# Substitutions in a Nanobody Directed at a MazG-like Protein

The target was a MazG-like family protein from Clostridiaceae.

Target sequence: MFSSDELNILDNIKLIENYKAFLLSSVADLFTSMAKGNKSSTDEIIDELSEIIILSYMLGRRLGISFSEIDDKIVKKLKLGLLKEETDTQYQDCAKLISYIKEGREV

Starting nanobody (VHH), numbered sequentially along the chain: QVQLVESGGGLVQPGGSLRLSCAASRSLEAFSELGWYRQAPGKERESVASHLLLGKTEYADSVKGRFTISRDNAKNTVYLQMNSLKPEDTAVYYCTTRKPLRTDLSWGQGTQVTVSS

This is the structural model for those sequences.
């Protein structure tokens, strides 16, 4: 008979396996939707992108990584994108995403 | 998208057994819920059995102890083992799946089960 801690560890391992499969499937679905061109709706692409984002945070949490640790790293990587020699488009996207994250979470 | 094809329905006498199969066009591991619904003549579709995350299973009260949902990931197939069948189990049986973080179900075309003496 397993202890409560051992049962939680076993459940956590199974959830990690589930989230890995879900994330992989969501990426495949996104790319499939994008390959259909005008036959796929914007709503379906948004669903798939949002699922990928949510599952990334949930997988991180099962691995012992807090949501804030992921967010802090996202902001740090975006700031590097502003400093690195990249295309003007990539620079603008990083700047807009940083502004969006700070405004949406603090305003 | 997933295509779901049910098989194994038919005519069976009361007290008999039947095993339904549902072949999925993609890995069952892409779904957070696998299930079986049924619709009897003149009635609404009702949930019969569900296979959820962490191996959790749920059953309608009317079938609990008689029906068992299972899955074979290697064959992309969901099963419904139906034992001690009763005339009131007569219905079209539908296989269902639900992607994680979605509310809508994907449905098969259904397979007829008829329990009659």
């Amino acid at each position: 008979m397993f202890s409560s801690d051992e049962l939680n560890i076993l459940d956590n391992i199974k959830l990690i396996e589930n989230y890995k499969a879900f994330l992989l499937s969501s990426v495949a679905d996104l790319f499939t939707s994008m390959a259909k061109g005008n036959k796929s709706s914007t709503d379906e692409i948004i669903d798939e992108l949002s699922e990928i984002i949510i599952l990334s945070y949930m997988l991180g949490r099962r691995l012992g990584i807090s949501f804030s640790e992921i967010d802090d790293k996202i902001v740090k990587k975006l700031k590097l994108g502003l400093l690195k020699e990249e295309t003007d488009t990539q620079y603008q996207d990083c700047a807009k995403l940083i502004s969006y994250i700070k405004e949406g979470r603090e305003v | 998208q997933v295509q779901l094809v049910e098989s194994g329905g038919g005519l069976v006498q009361p007290g008999g057994s039947l095993r339904l199969s549902c072949a999925a066009s993609r890995s069952l591991e892409a779904f957070s819920e696998l299930g079986w619904y049924r619709q009897a003549p003149g009635k609404e579709r009702e949930s019969v059995a569900s296979h959820l995350l962490l191996g959790k299973t749920e059953y309608a009260d009317s079938v609990k102890g008689r029906f068992t949902i299972s899955r074979d990931n290697a064959k992309n197939t969901v099963y419904l083992q139906m034992n001690s069948l009763k005339p009131e189990d007569t219905a079209v049986y539908y296989c269902t799946t639900r992607k994680p973080l979605r509310t809508d179900l994907s449905w098969g075309q259904g397979t007829q089960v008829t329990v009659s003496s």

All structures and changes in binding described here were computed, not measured.

## 1. L54V

The first mutant shortened the binder's L54, a CDR2 residue resting against target D11, K14 and L15. The result was a large predicted loss, and the starting design remained the incumbent. No reliable bound arrangement emerged. Valine reaches less far than leucine and may have fitted poorly within the loop as it then stood.

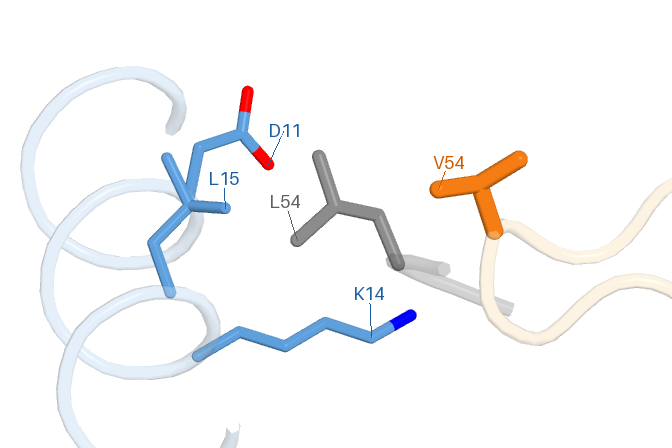
L54V beside target D11, K14 and L15, with the old side chain in gray, the new one in orange and target residues in blue. Each close-up shows one of several predicted models, with close polar atoms joined by dashes; the text counts only contacts that most of the models share.

## 2. K56R

K56R exchanged one positive side chain for another at a binder CDR2 position lacking steady target contact. Predicted binding was essentially unchanged, and lysine was kept. Arginine also found no stable partner, which probably explains the indifference.

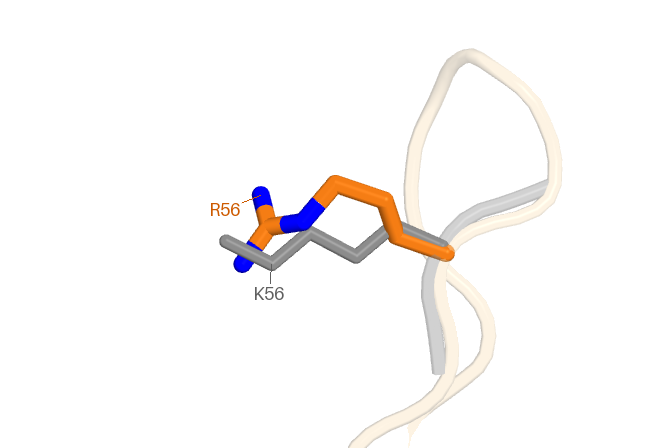
K56R, with no target residue near enough to be drawn.

## 3. E29S+L53I+L101G+D104S

In the binder, E29 grazed target A21 and F22, L53 lay against F22, L101 met E51 and I54, and D104 had no consistent partner. Replacing all four brought a large predicted loss. The mutant could not be placed with confidence. Removing the side chain at 101 was a plausible cause, although its effect was not isolated.

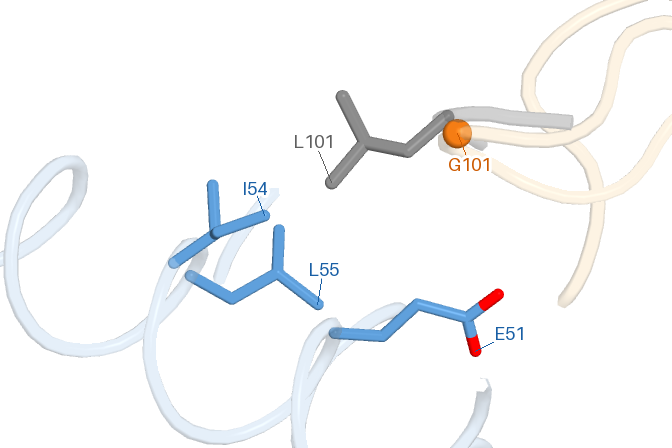
L101G near target E51, I54 and L55, with the mutant laid onto the incumbent's pose.

## 4. R102V

The binder's R102, in CDR3, formed salt bridges with target E44 and E51 and lay along D47 and E51. A large predicted loss followed its replacement by valine. No dependable complex was obtained, perhaps because a short, uncharged side chain could not pair with this acidic helical surface.

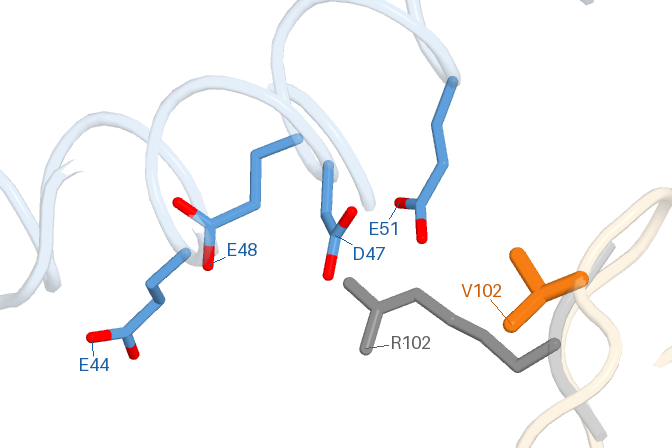
R102V with target E44, D47, E48 and E51.

## 5. S32P+L54Y+K99H+P100V

These substitutions altered binder S32 and P100, both against target F22, together with L54, beside D11, K14 and L15, and K99, salt-bridged to D29. The predicted loss was large. With the mutant's placement uncertain, no cause could be singled out, although histidine, mostly uncharged at neutral pH, would be a weaker partner for aspartate.

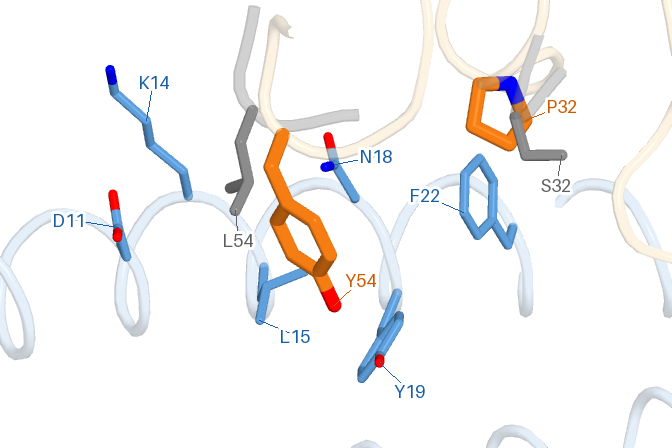
L54Y and S32P, overlaid on the incumbent's pose, with target D11, K14, L15, N18, Y19 and F22.

## 6. R26K+A30P+L53K+P100V

Before these substitutions, binder R26 paired with target D29, A30 brushed F22 and S25, and L53 and P100 leaned on F22. This combination produced a large predicted loss and no trustworthy binding geometry. Three substitutions bordered the target's F22, so disturbed packing around that ring was one possible explanation.

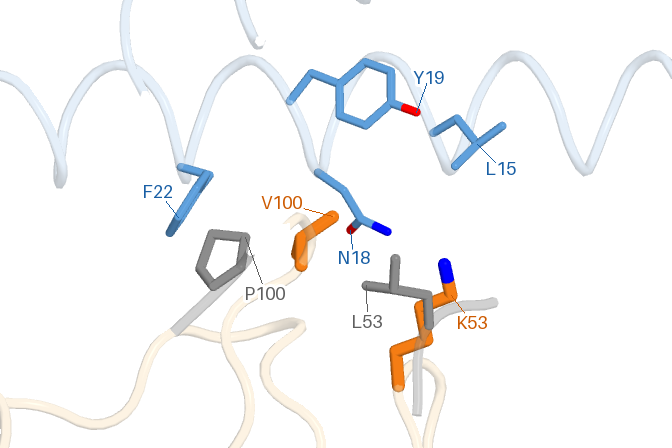
P100V and L53K with target L15, N18, Y19 and F22.

## 7. R26L+F31S+L54Q+R102K

This mutant replaced two binder arginines, R26 bridging to target D29 and R102 to E44 and E51. It also changed binder F31, at the edge of target F22, and L54, against D11, K14 and L15. It suffered a large predicted loss. Its contacts could not be established, but a lost charge pair and reduced hydrophobic surface may both have contributed.

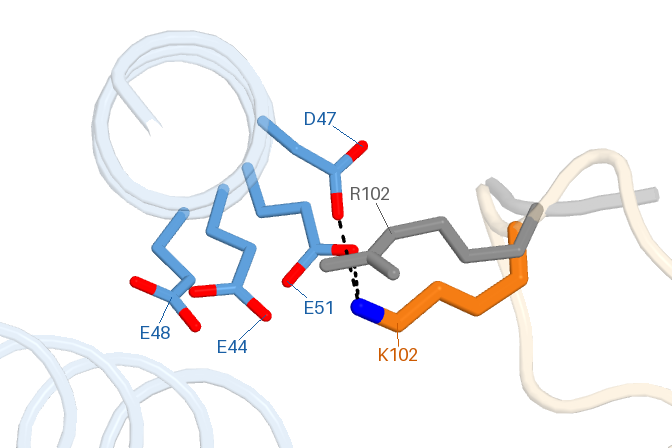
R102K with target E44, D47, E48 and E51.

## 8. L101F

Phenylalanine replaced the binder's L101, which contacted target E51 and I54 from CDR3. A predicted gain made this mutant the incumbent. The ring kept the contact with target I54 and met L55 in place of E51. A larger hydrophobic side chain probably covered these two aliphatic residues more effectively.

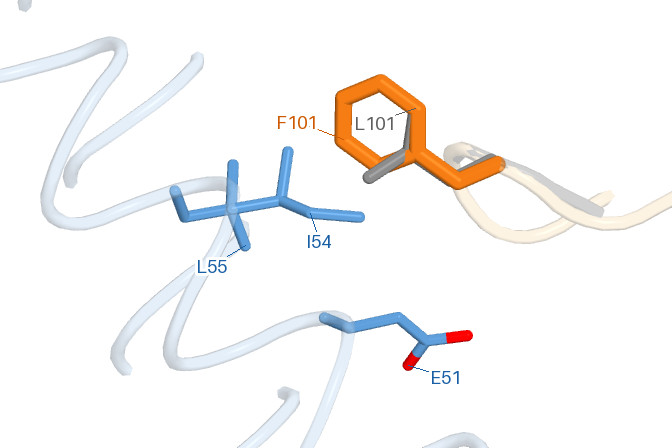
L101F with target E51, I54 and L55.

## 9. L52G+L54V+G55D+T103S

Of the binder residues replaced here, only L54 steadily touched the target, at D11, K14 and L15. The mutant yielded a predicted gain, and all four substitutions joined F101 in the incumbent.

Binder V54 retained the leucine's partners and added a backbone hydrogen bond to target N18, while binder D55 formed a salt bridge with K14. Neither G52 nor S103 engaged the target consistently. Since L54V alone had caused a large predicted loss, its effect apparently depended on its surroundings. The new charge pair, or backbone freedom from G52, may have helped seat the loop, but no single substitution could be credited.

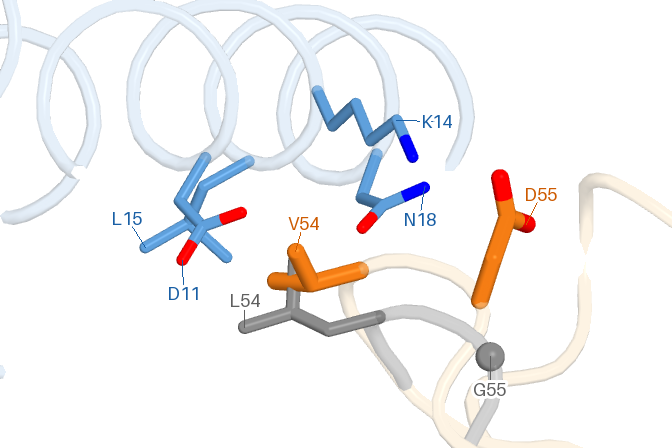
L54V and G55D with target D11, K14, L15 and N18.

## 10. L53E

L53E introduced a negative charge where the binder's leucine now touched target N18 and F22. The outcome was a predicted loss. Glutamate kept only the F22 contact, and the neighbouring binder V54 lost its backbone hydrogen bond to N18. A carboxylate probably suited the aromatic surface poorly and unsettled the loop.

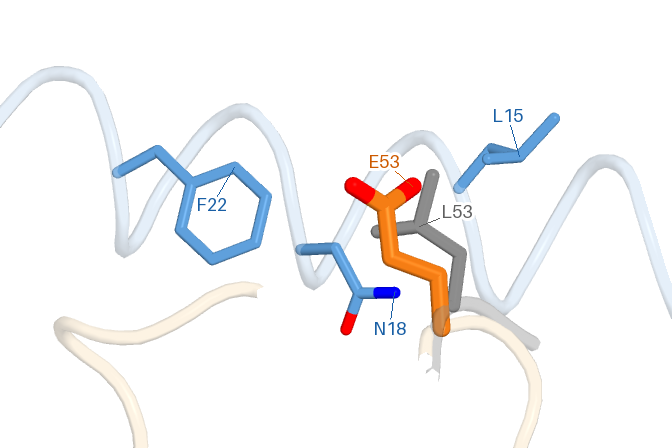
L53E with target L15, N18 and F22.

## 11. E29D+A30L+P100K+R102K

Binder E29 and A30 made glancing contact with target F22, and with A21 and S25 respectively. Binder P100 rested on F22, while R102 lay along D47 and E51, forming a salt bridge with the latter. Changing them together led to a large predicted loss, with no well-defined complex. Lysine at 100 may have sacrificed proline's rigidity while placing charge beside the ring, though the other substitutions could have mattered as much.

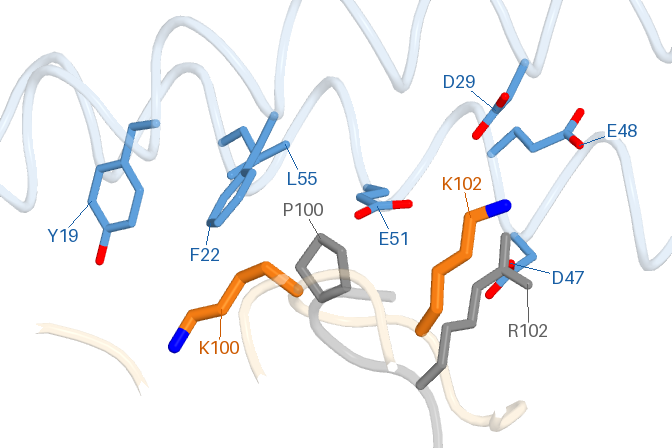
R102K and P100K with target Y19, F22, D29, D47, E48, E51 and L55.

## 12. L53V

A smaller aliphatic residue replaced binder L53, against target N18 and F22. There was no appreciable predicted gain or loss, so leucine stayed. Valine preserved both contacts and also reached target L15. It seemed to supply comparable hydrophobic packing, with no evident benefit from the added contact.

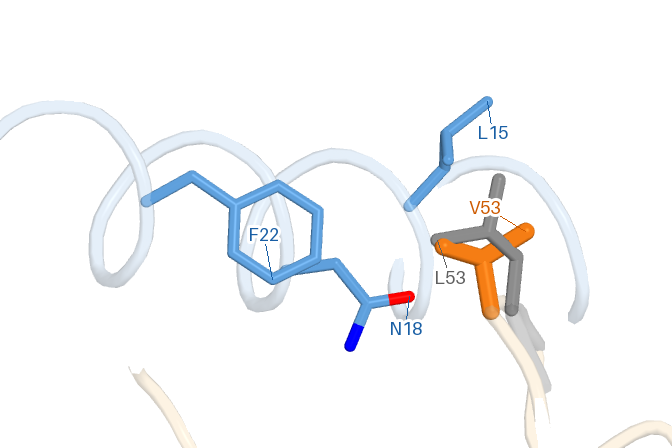
L53V with target L15, N18 and F22.

## 13. D55G+E58Y+P100F+F101L

This mutant reverted binder D55, paired with target K14, and binder F101, against target I54 and L55. It also replaced the binder's P100, on F22, and E58, which had no steady contact. The net effect was a predicted loss.

Binder F100 spread across target Y19, F22, L55 and M58, and binder R26 gained a hydrogen bond to S25, while Y58 found no partner. However, the K14 salt bridge disappeared, binder L101 touched only target I54, and binder R102 ceased packing against E51. The forfeited interactions may have outweighed the broader contact at 100, whose own value remained unknown.

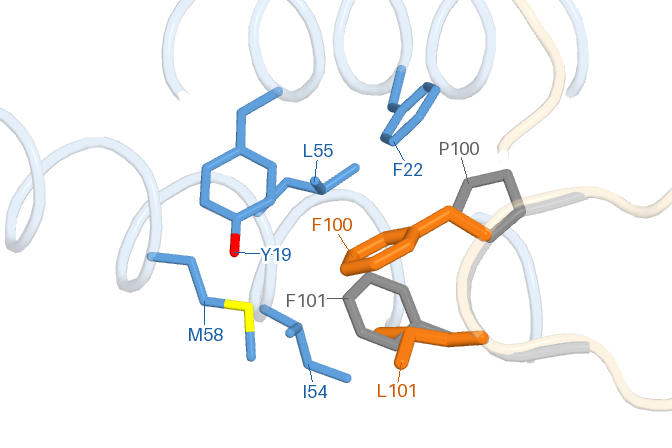
P100F and F101L with target Y19, F22, I54, L55 and M58.

## 14. L53Y

Tyrosine took the place of binder L53, beside target N18 and F22. A predicted loss resulted. The ring contacted only F22, and binder R102 no longer lay closely against target E51. Given that valine was tolerated, tyrosine may have been too bulky, shifting the binder enough to affect CDR3.

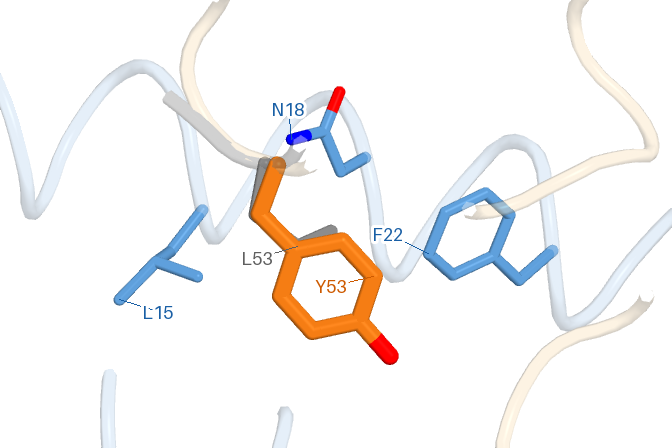
L53Y with target L15, N18 and F22.

## 15. V54Y

V54Y enlarged the binder residue that met target D11, K14 and L15 and made a backbone hydrogen bond to N18. The mutant showed a large predicted loss. Tyrosine retained only D11 and L15, and binder R102 again lost its packing against target E51. The ring probably prevented CDR2 from approaching the helix closely.

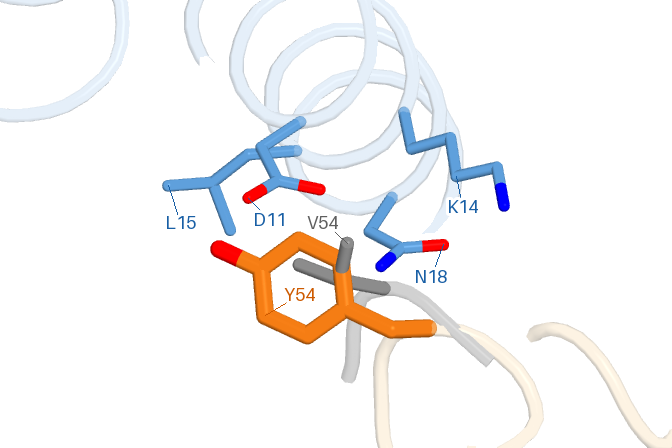
V54Y with target D11, K14, L15 and N18.

## 16. E29I

Isoleucine replaced binder E29, a CDR1 residue that only skimmed target A21 and F22. This gave a predicted loss, leaving the incumbent in place. The isoleucine settled against A21, and the contacts did not explain the outcome.

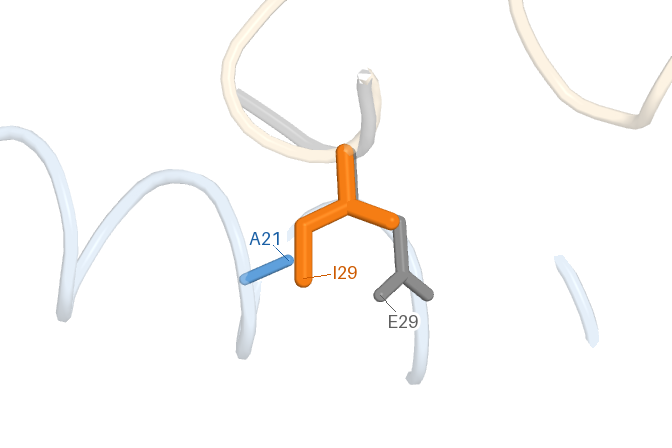
E29I with target A21.

## The final design and what the predictions favor

The best design was mutant 9, carrying L52G+L54V+G55D+L101F+T103S. It showed a large predicted gain over the starting nanobody, and its interface was modelled with moderate confidence.

Final sequence: QVQLVESGGGLVQPGGSLRLSCAASRSLEAFSELGWYRQAPGKERESVASHGLVDKTEYADSVKGRFTISRDNAKNTVYLQMNSLKPEDTAVYYCTTRKPFRSDLSWGQGTQVTVSS

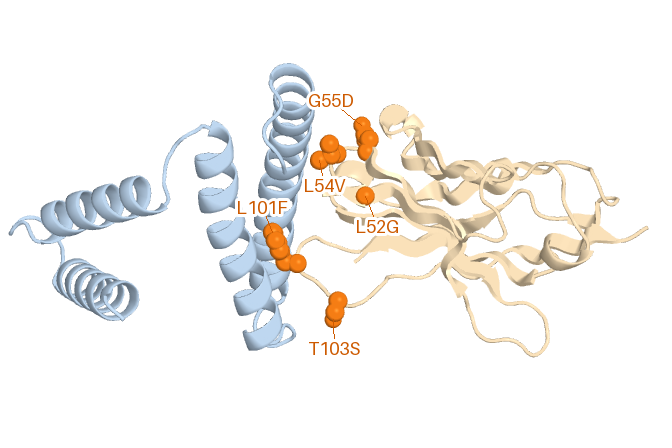
The whole final complex, with the target in pale blue, the binder in pale orange and side chains that differ from the start as orange spheres.

The predictions favored hydrophobic packing on the target's helices, supported by complementary charges. Binder S32, L53 and P100 gathered around target F22, with leucine or valine suiting position 53. At binder position 101, phenylalanine was preferred to leucine against target I54 and L55. Position 54 of the binder favored an aliphatic residue against target D11, K14 and L15: leucine in the original loop, or valine in the remodelled one, where it also made a backbone hydrogen bond to N18.

The favored design placed positive binder residues R26 and K99 opposite target D29, R102 opposite D47 and E51, and the negative binder D55 opposite K14. Of these, only R102 was tested by a single substitution.

The predictions argued against tyrosine at binder position 53 or 54, glutamate at 53, isoleucine at 29, valine at 102, and shortening L54 in the otherwise unchanged starting design. Every mutant that replaced several contacting residues at once also brought a predicted loss.